The target is a bAvd family protein from a diversity-generating retroelement of Bacteroidota.

Target sequence: MDFRNLYAYQKSFELAMEIFELSKIFPKEEKYSLTDQVRRSSRSVCGNIAEAYRKRIYPNHFISKLTDSDAENSETNVWLEFALKCDYISKDSYDALLLKNIEIGKLINYMVSNPQKFGCVVGHSPKTETETEN

Starting nanobody, numbered sequentially along the chain: QVQLVESGGGLVQPGGSLRLSCAASGFTFSNYYMNWYRQVPGQGLEWVTSISVLGYTFYADSVKGRFTVSRDNPKSTVSLQMNSLKPEDTGVYYCMASKGFSPPNEHWGQGTQVTVSS

The two are predicted to dock like this:
Amino acid sequence: MDFRNLYAYQKSFELAMEIFELSKIFPKEEKYSLTDQVRRSSRSVCGNIAEAYRKRIYPNHFISKLTDSDAENSETNVWLEFALKCDYISKDSYDALLLKNIEIGKLINYMVSNPQKFGCVVGHSPKTETETEN
Amino acid sequence: QVQLVESGGGLVQPGGSLRLSCAASGFTFSNYYMNWYRQVPGQGLEWVTSISVLGYTFYADSVKGRFTVSRDNPKSTVSLQMNSLKPEDTGVYYCMASKGFSPPNEHWGQGTQVTVSS
């Protein structure tokens, strides 16, 4: 199984590409600020999901990277709200992107709640020894 | 009555090509991610490729560069162009439609046999 098969990865990749295309029309003044930040955060959702998958033999690392992904997804939400308030995107565009952002959050949360469905081996984790002893 | 019907399978020599098609009905095709899976003898079901609602494609490493997935929303079809076929590509290929992470939103076809043998 490959992380590219994960629905969370595919949907977050799609949202990141939509944000990339939409942000092409943002003012040049935003190139190293809002544009950079929203592209970075939306792409980081994908990167953290891929990392979580690669670390799935360690359940706590799997969950930790997924919560990092969820945080980046929430950060993307914040940047989209700024884009709306700055009139860089229409309300209709914002609402459509927000629905996708929310769906991705639910997909990440589903993975956190169901690690066994994603190849995360329960009871085969050195994390339990590290966390409980420290 | 949701239906996915795969076609285009057959027997082909190594290095050859096949084009699979999956015709969909009974649901709003343009709202679904479309997927190809294969059942390889002696192994479980293996993901091959996906195409998103907006047309972004994702491939298993074993087929990258050899397989190309595409969709035609007006005709409610998804296609899989398979080039440079290898014996390990032999299997039953299934089309699957998915709208979300919930299992009730997955629809599966009956499969089409692809055999790569000299």

All structures here are computed, and the effect of each change is inferred from how a prediction rates the interface, not from measurement.

## Mutant 1

Leu54→Tyr/Tyr56→Asp/Tyr59→Phe is strongly disfavored by the calculation relative to the starting design, and the mutant has no reliable docked structure. In the binder's CDR2, Leu54 lies against target Glu14 and Glu18, and Tyr56 covers target Phe13, Glu14 and Met17. Aspartate at 56 removes a broad ring and brings negative charge toward a glutamate, a plausible source of trouble. Binder Tyr59 only grazes target Asp2 and Arg4.

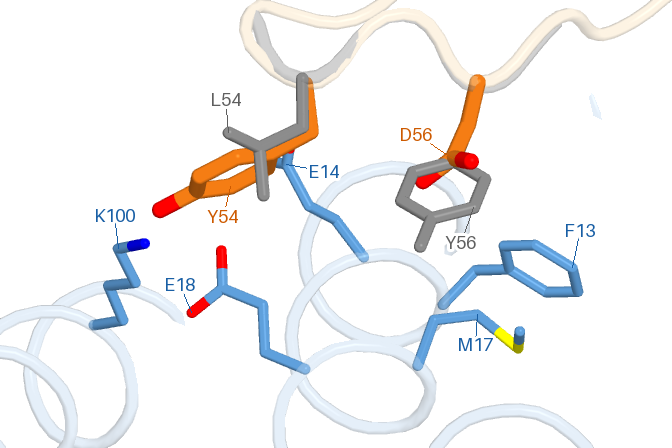
Leu54→Tyr/Tyr56→Asp overlaid on the earlier pose near target Phe13, Glu14, Met17 and Glu18, with old side chains gray, new ones orange and target residues blue. Only one of the repeated predictions is pictured each time, with dashes for its possible hydrogen bonds; the discussion ignores those that don't recur across predictions.

## Mutant 2

The calculation heavily disfavors Ser50→Asn/Tyr56→Arg/Phe58→Ile, leaving the binding mode uncertain. Binder Ser50 normally hydrogen-bonds to target Gln10, while Phe58 rests on target Tyr9, Gln10 and Phe13. Arginine at 56 could in principle pair with target Glu14, but the mutant gives up both rings that flank target Phe13, probably losing their close fit.

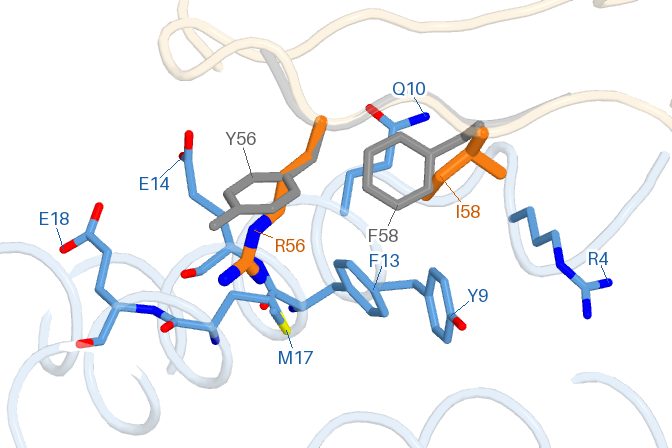
Phe58→Ile/Tyr56→Arg overlaid on the earlier pose beside target Tyr9, Gln10, Phe13, Glu14 and Met17.

## Mutant 3

Leu54→Gly/Ser98→Trp/Lys99→Ile is also strongly disfavored, with no dependable placement on the target. Glycine strips away the side chain lying against target Glu14 and Glu18. In CDR3, Ser98 touches and hydrogen-bonds to target Tyr7, where a tryptophan may be too bulky. Binder Lys99 has only marginal contact with target Lys11 and Glu103.

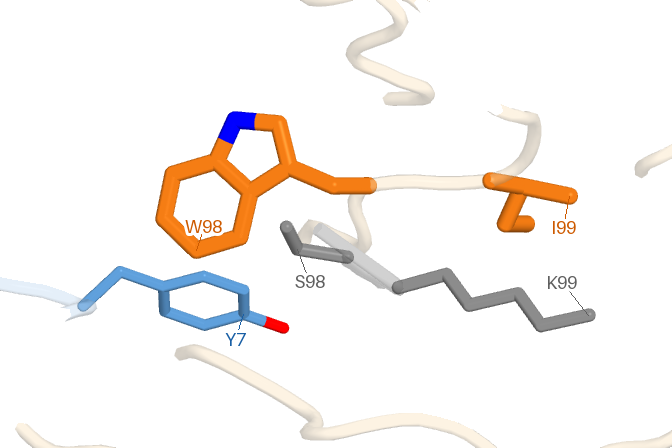
Ser98→Trp/Lys99→Ile overlaid on the earlier pose next to target Tyr7.

## Mutant 4

Phe101→Val/Ser102→Thr is strongly favored by the calculation and becomes the running best. Binder Phe101 lay against Lys106, Leu107 and Tyr110 on a target helix. The smaller valine keeps Lys106 and Leu107 and exchanges Tyr110 for Glu103. Binder Thr102 takes over Tyr110, whereas serine there had no lasting contact. Binder Pro104 also settles against target Tyr7, although Ser98 loses its hydrogen bond to that residue.

Two compact, branched side chains may seat the loop better than one large ring, with threonine's methyl group adding nonpolar surface. Neither change is tested alone, so the credit belongs to the pair.

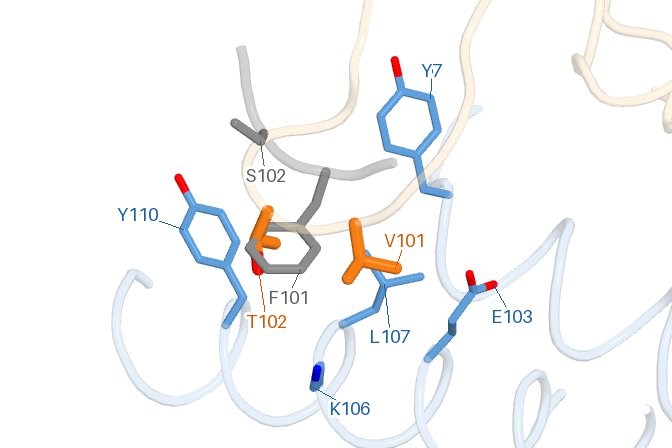
Phe101→Val/Ser102→Thr with target Tyr7, Glu103, Lys106, Leu107 and Tyr110.

## Mutant 5

Against the new running best, Tyr33→Ile/Leu54→Asn/Ser98→Arg is disfavored by a wide margin and yields no trustworthy complex. Tyr33, in CDR1, lies along target Gln10, Lys11 and Glu14 and hydrogen-bonds to Glu14. Isoleucine has neither the reach nor the hydroxyl to do this. The other changes make position 54 polar and put a long, charged side chain beside target Tyr7, so several causes are possible.

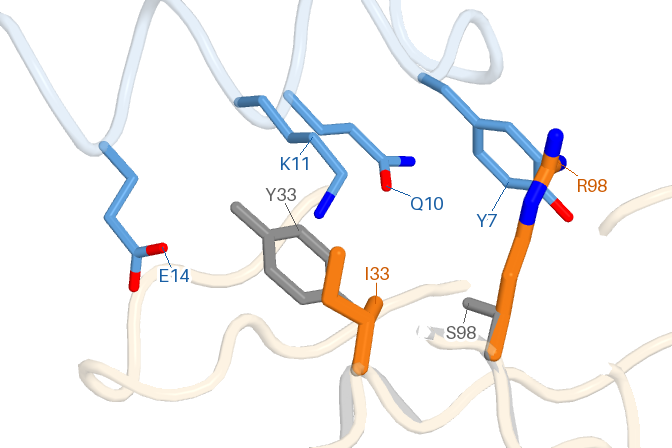
Tyr33→Ile/Ser98→Arg overlaid on the earlier pose among target Tyr7, Gln10, Lys11 and Glu14.

## Mutant 6

Asn35→Ser/Ser52→Asn looks conservative, but the calculation strongly disfavors it and cannot place the binder reliably. Binder Ser52 hydrogen-bonds to target Glu14. Asparagine can also donate a hydrogen bond, but its donor sits farther from the backbone and may miss the carboxylate. Asn35 has no persistent target contact, so the contacts cannot explain any part it plays.

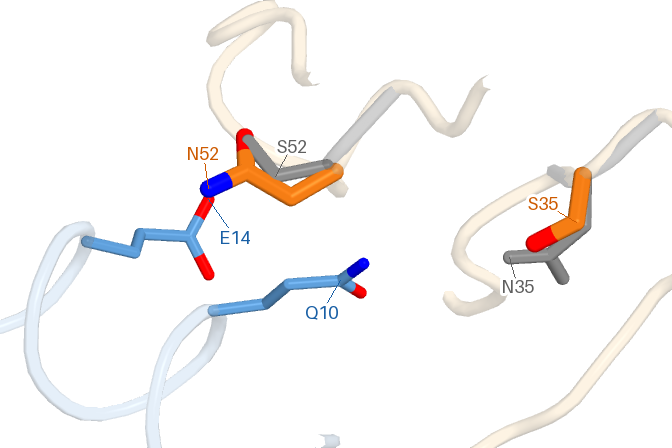
Ser52→Asn/Asn35→Ser overlaid on the earlier pose near target Gln10 and Glu14.

## Mutant 7

Leu54→Asn/Tyr56→Ser/Phe58→Asp is heavily disfavored, and its orientation is unresolved. In the running best, these CDR2 side chains form a largely hydrophobic strip along the target helix from Tyr9 to Glu18. Small polar replacements would leave target Phe13 and Met17 poorly covered, and aspartate is costly to shield from water without a partner.

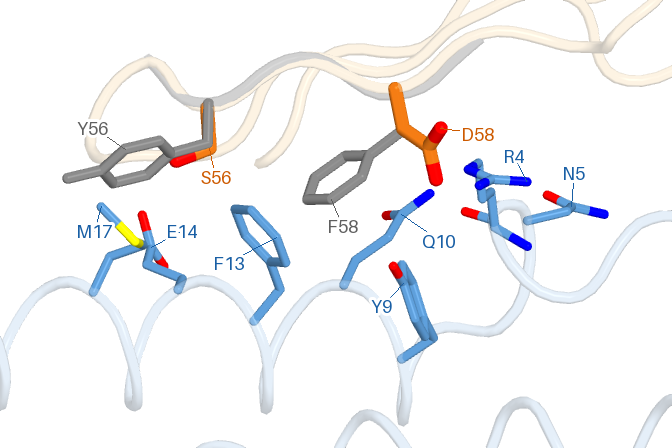
Phe58→Asp/Tyr56→Ser overlaid on the earlier pose facing target Tyr9, Gln10, Phe13, Glu14 and Met17.

## Mutant 8

The calculation strongly disfavors Tyr33→Asp/Thr102→Ile, and no convincing arrangement emerges. Binder Tyr33 donates a hydrogen bond to target Glu14, whereas aspartate would tend to repel it. Isoleucine at 102 keeps threonine's branching but adds bulk and drops the hydroxyl beside target Tyr110. Its own effect cannot be separated from the loss of Tyr33.

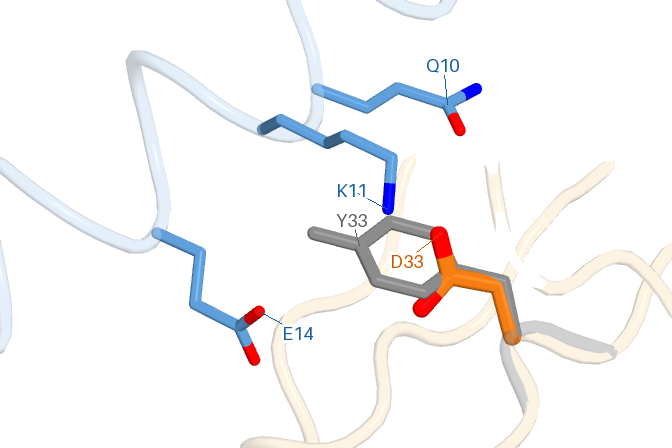
Tyr33→Asp overlaid on the earlier pose by target Gln10, Lys11 and Glu14.

## Mutant 9

Thr102→Ser/Pro104→Gly is strongly disfavored as well. Binder Thr102 rests on target Tyr110 and Pro104 on target Tyr7, and neither replacement holds a steady contact. Both changes remove carbon surface that suits an aromatic ring, and glycine probably loosens a loop that proline restrains. Val101 is still present, so it does not secure the earlier gain regardless of its neighbors.

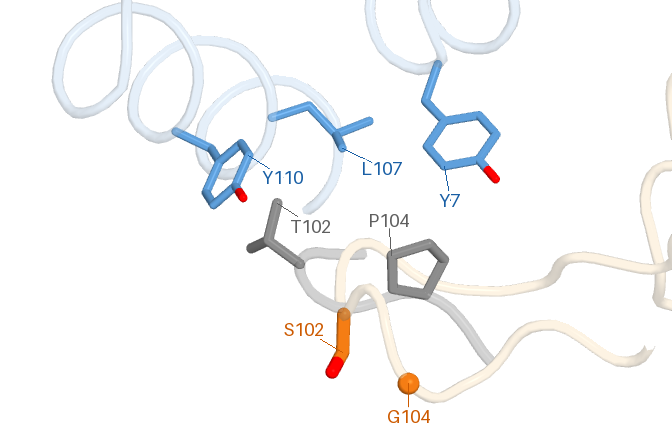
Thr102→Ser/Pro104→Gly with target Tyr7, Leu107 and Tyr110.

## Mutant 10

Asn35→Arg/Ser98→Gly/Gly100→Val is disfavored by a large margin, with no well-defined docking. Glycine at 98 removes the side chain that touches target Tyr7. Binder Gly100 only brushes target Lys11 and Glu103, and Asn35 makes no regular contact. Enlarging them could crowd the interface or reshape CDR3, though the contacts do not establish this.

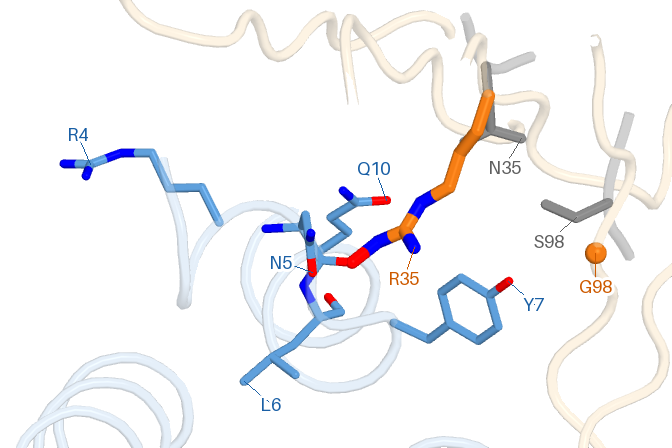
Asn35→Arg/Ser98→Gly near target Arg4, Asn5, Leu6, Tyr7 and Gln10.

## Mutant 11

For Ser52→Thr/Leu54→Gln/Tyr56→Thr, the calculation is strongly unfavorable and settles on no clear pose. All three binder positions normally meet target Glu14. Threonine at 52 retains a hydroxyl, and glutamine at 54 retains the backbone group that hydrogen-bonds to Glu14. Keeping these groups is not enough, perhaps because the leucine and tyrosine surfaces help to position them.

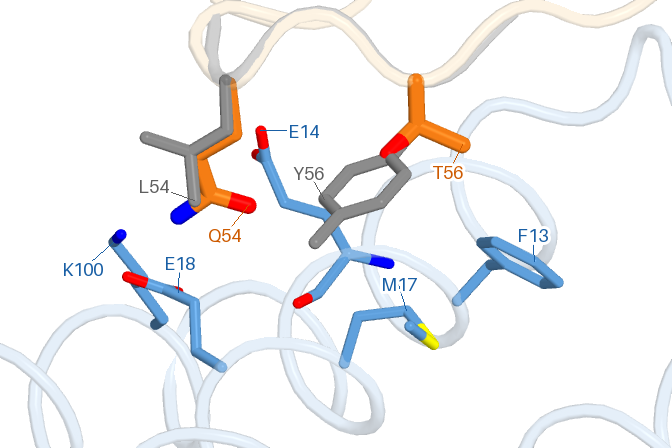
Leu54→Gln/Tyr56→Thr overlaid on the earlier pose along target Phe13, Glu14, Met17 and Glu18.

## Mutant 12

Tyr56→His/Val101→Leu is strongly disfavored, and the predicted complex is unreliable. Histidine keeps a ring at 56, but a smaller, more polar one that may cover target Phe13 and Met17 less well. Leucine lengthens the side chain facing target Glu103, Lys106 and Leu107 and moves its branch outward. Either change could be responsible.

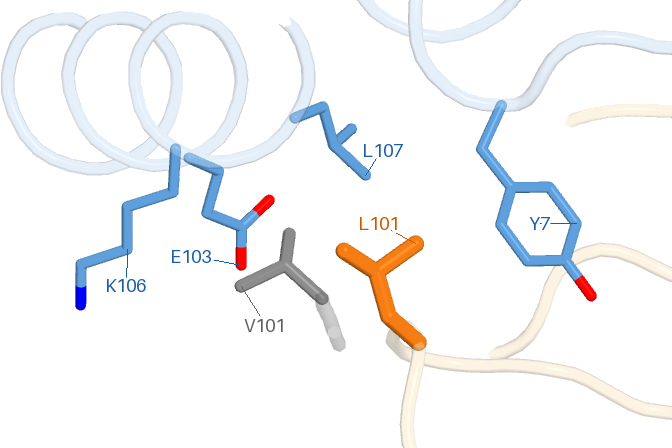
Val101→Leu overlaid on the earlier pose beside target Tyr7, Glu103, Lys106 and Leu107.

## Mutant 13

The calculation heavily disfavors Leu54→Asn/Tyr56→His, again without a secure placement. Both replacements could hydrogen-bond to target glutamates, but they sacrifice nonpolar surface against target Phe13, Met17 and the stems of Glu14 and Glu18. His56 is shared with the previous mutant, which casts suspicion on it without isolating it.

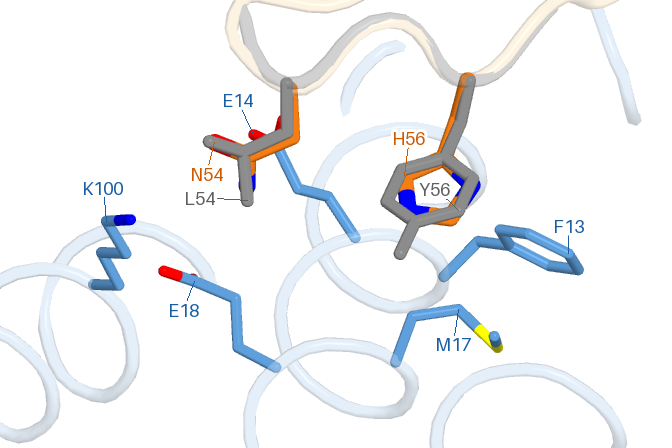
Tyr56→His/Leu54→Asn overlaid on the earlier pose near target Phe13, Glu14, Met17 and Glu18.

## Mutant 14

Phe58→Met/Pro104→Ile is strongly disfavored, and where the binder sits becomes uncertain. Binder Phe58 meets target Tyr9, Gln10 and Phe13, while Pro104 meets target Tyr7. Both replacements remain hydrophobic but trade a ring for an open chain, suggesting that shape and rigidity matter at one or both sites.

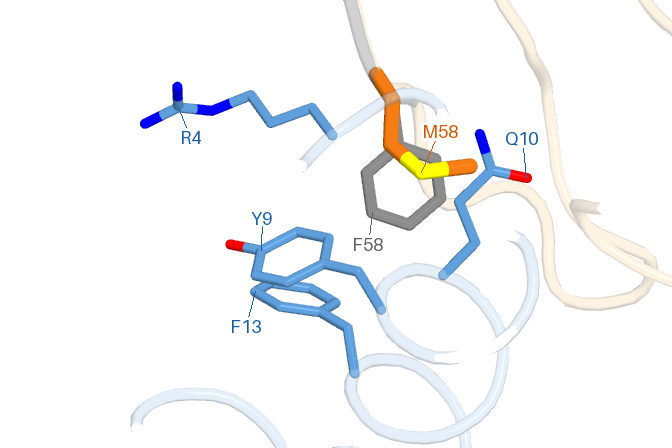
Phe58→Met overlaid on the earlier pose against target Arg4, Tyr9, Gln10 and Phe13.

## Mutant 15

Ser50→Asp/Leu54→Phe/Ser98→Ala is disfavored by a wide margin and gives no credible binding mode. Aspartate replaces the neutral hydroxyl bonded to target Gln10 with a charge, and alanine removes the hydroxyl beside target Tyr7. Phenylalanine keeps position 54 nonpolar but may fit target Glu14 and Glu18 less well than leucine.

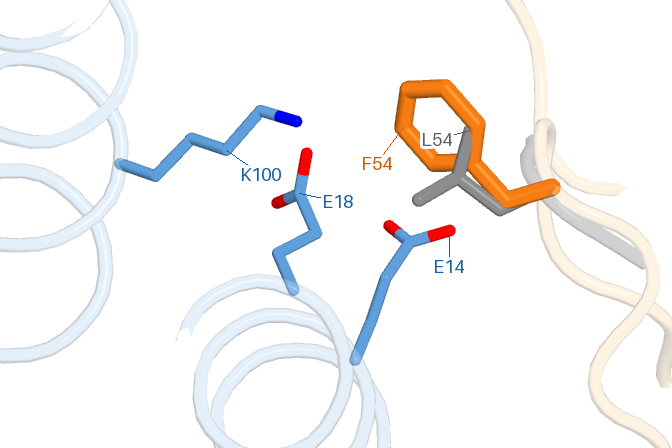
Leu54→Phe overlaid on the earlier pose by target Glu14, Glu18 and Lys100.

## Mutant 16

Val53→Thr/Val101→Ile/Asn105→Asp is clearly favored by the calculation and takes over as the running best. Binder Val53 already hydrogen-bonds to target Glu14 through its backbone. Threonine, almost identical in shape, keeps that bond and adds another through its hydroxyl.

In CDR3, Ile101 only skims target Tyr7, Glu103 and Leu107, a looser contact than valine made. However, binder Thr102 gains contact with target Leu107, and Lys99 gains a backbone hydrogen bond to target Lys11. Position 105 has no stable target contact before or after. The new bond to Glu14 is an attractive explanation, but the loop adjustment may matter as much.

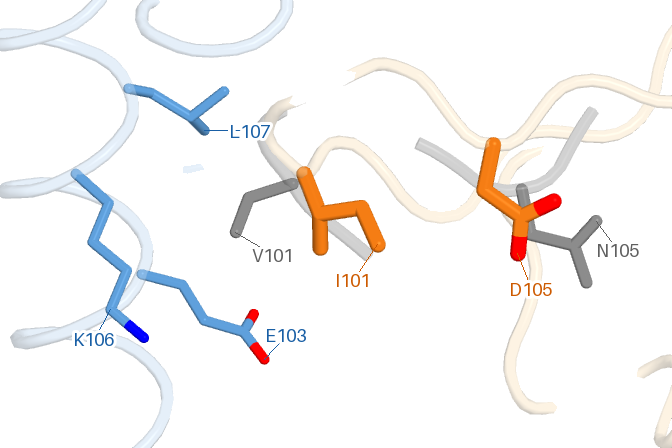
Val101→Ile/Asn105→Asp near target Glu103, Lys106 and Leu107.

## Mutant 17

Compared with this running best, Ser50→Arg/Tyr59→Glu/Ile101→Phe is strongly disfavored and cannot be docked with confidence. Arginine probably overfills the space where binder Ser50 bonds to target Gln10. Glutamate adds charge where Tyr59 lightly touches target Asp2 and Arg4. Phenylalanine at 101 was accommodated in the starting design, so it is not inherently incompatible with this surface.

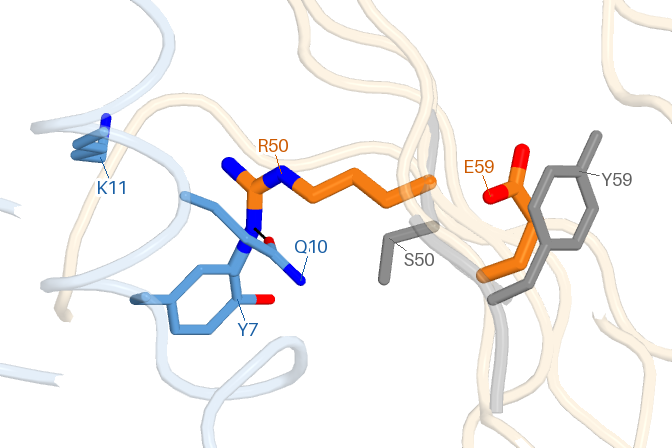
Ser50→Arg/Tyr59→Glu overlaid on the earlier pose near target Tyr7, Gln10 and Lys11.

## What the target asks of a binder

The best design overall is mutant 16, which carries Val53→Thr/Phe101→Ile/Ser102→Thr/Asn105→Asp relative to the start. The calculation strongly favors it over the starting design and predicts its interface confidently.

Final sequence: QVQLVESGGGLVQPGGSLRLSCAASGFTFSNYYMNWYRQVPGQGLEWVTSISTLGYTFYADSVKGRFTVSRDNPKSTVSLQMNSLKPEDTGVYYCMASKGITPPDEHWGQGTQVTVSS

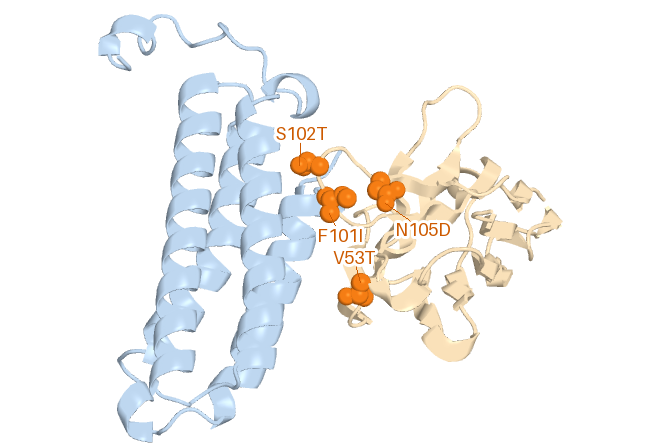
The final complex, with the target pale blue, the binder pale orange and the side chains that differ from the start as orange spheres.

The predictions favor surrounding target Glu14 with neutral hydrogen-bond donors: the hydroxyls of binder Tyr33, Ser52 and Thr53, and the backbone at 53 and 54. Beside them, they favor leucine at 54 and aromatic rings at 56 and 58, covering the helix around target Phe13 and Met17. A small hydroxyl at 50 suits target Gln10. Framework Tyr37 and Trp47 engage target Asn5, though neither was varied.

In CDR3, the favored designs pair valine or isoleucine at 101 with threonine at 102, which finally lies against target Lys106, Leu107 and Tyr110. They retain Ser98 against target Tyr7 and proline at 104, and in the final model binder Glu106 also hydrogen-bonds to Tyr7.

The predictions argue against replacing the rings at 33, 56 and 58, putting bulk or charge at 50 and 98, or trimming positions 102 and 104 together. Because every mutant combines changes, these are patterns rather than verdicts on single residues. What the calculation favors is modest reshaping of CDR3 and an added hydroxyl for target Glu14, with the aromatic contacts of CDR1 and CDR2 left intact.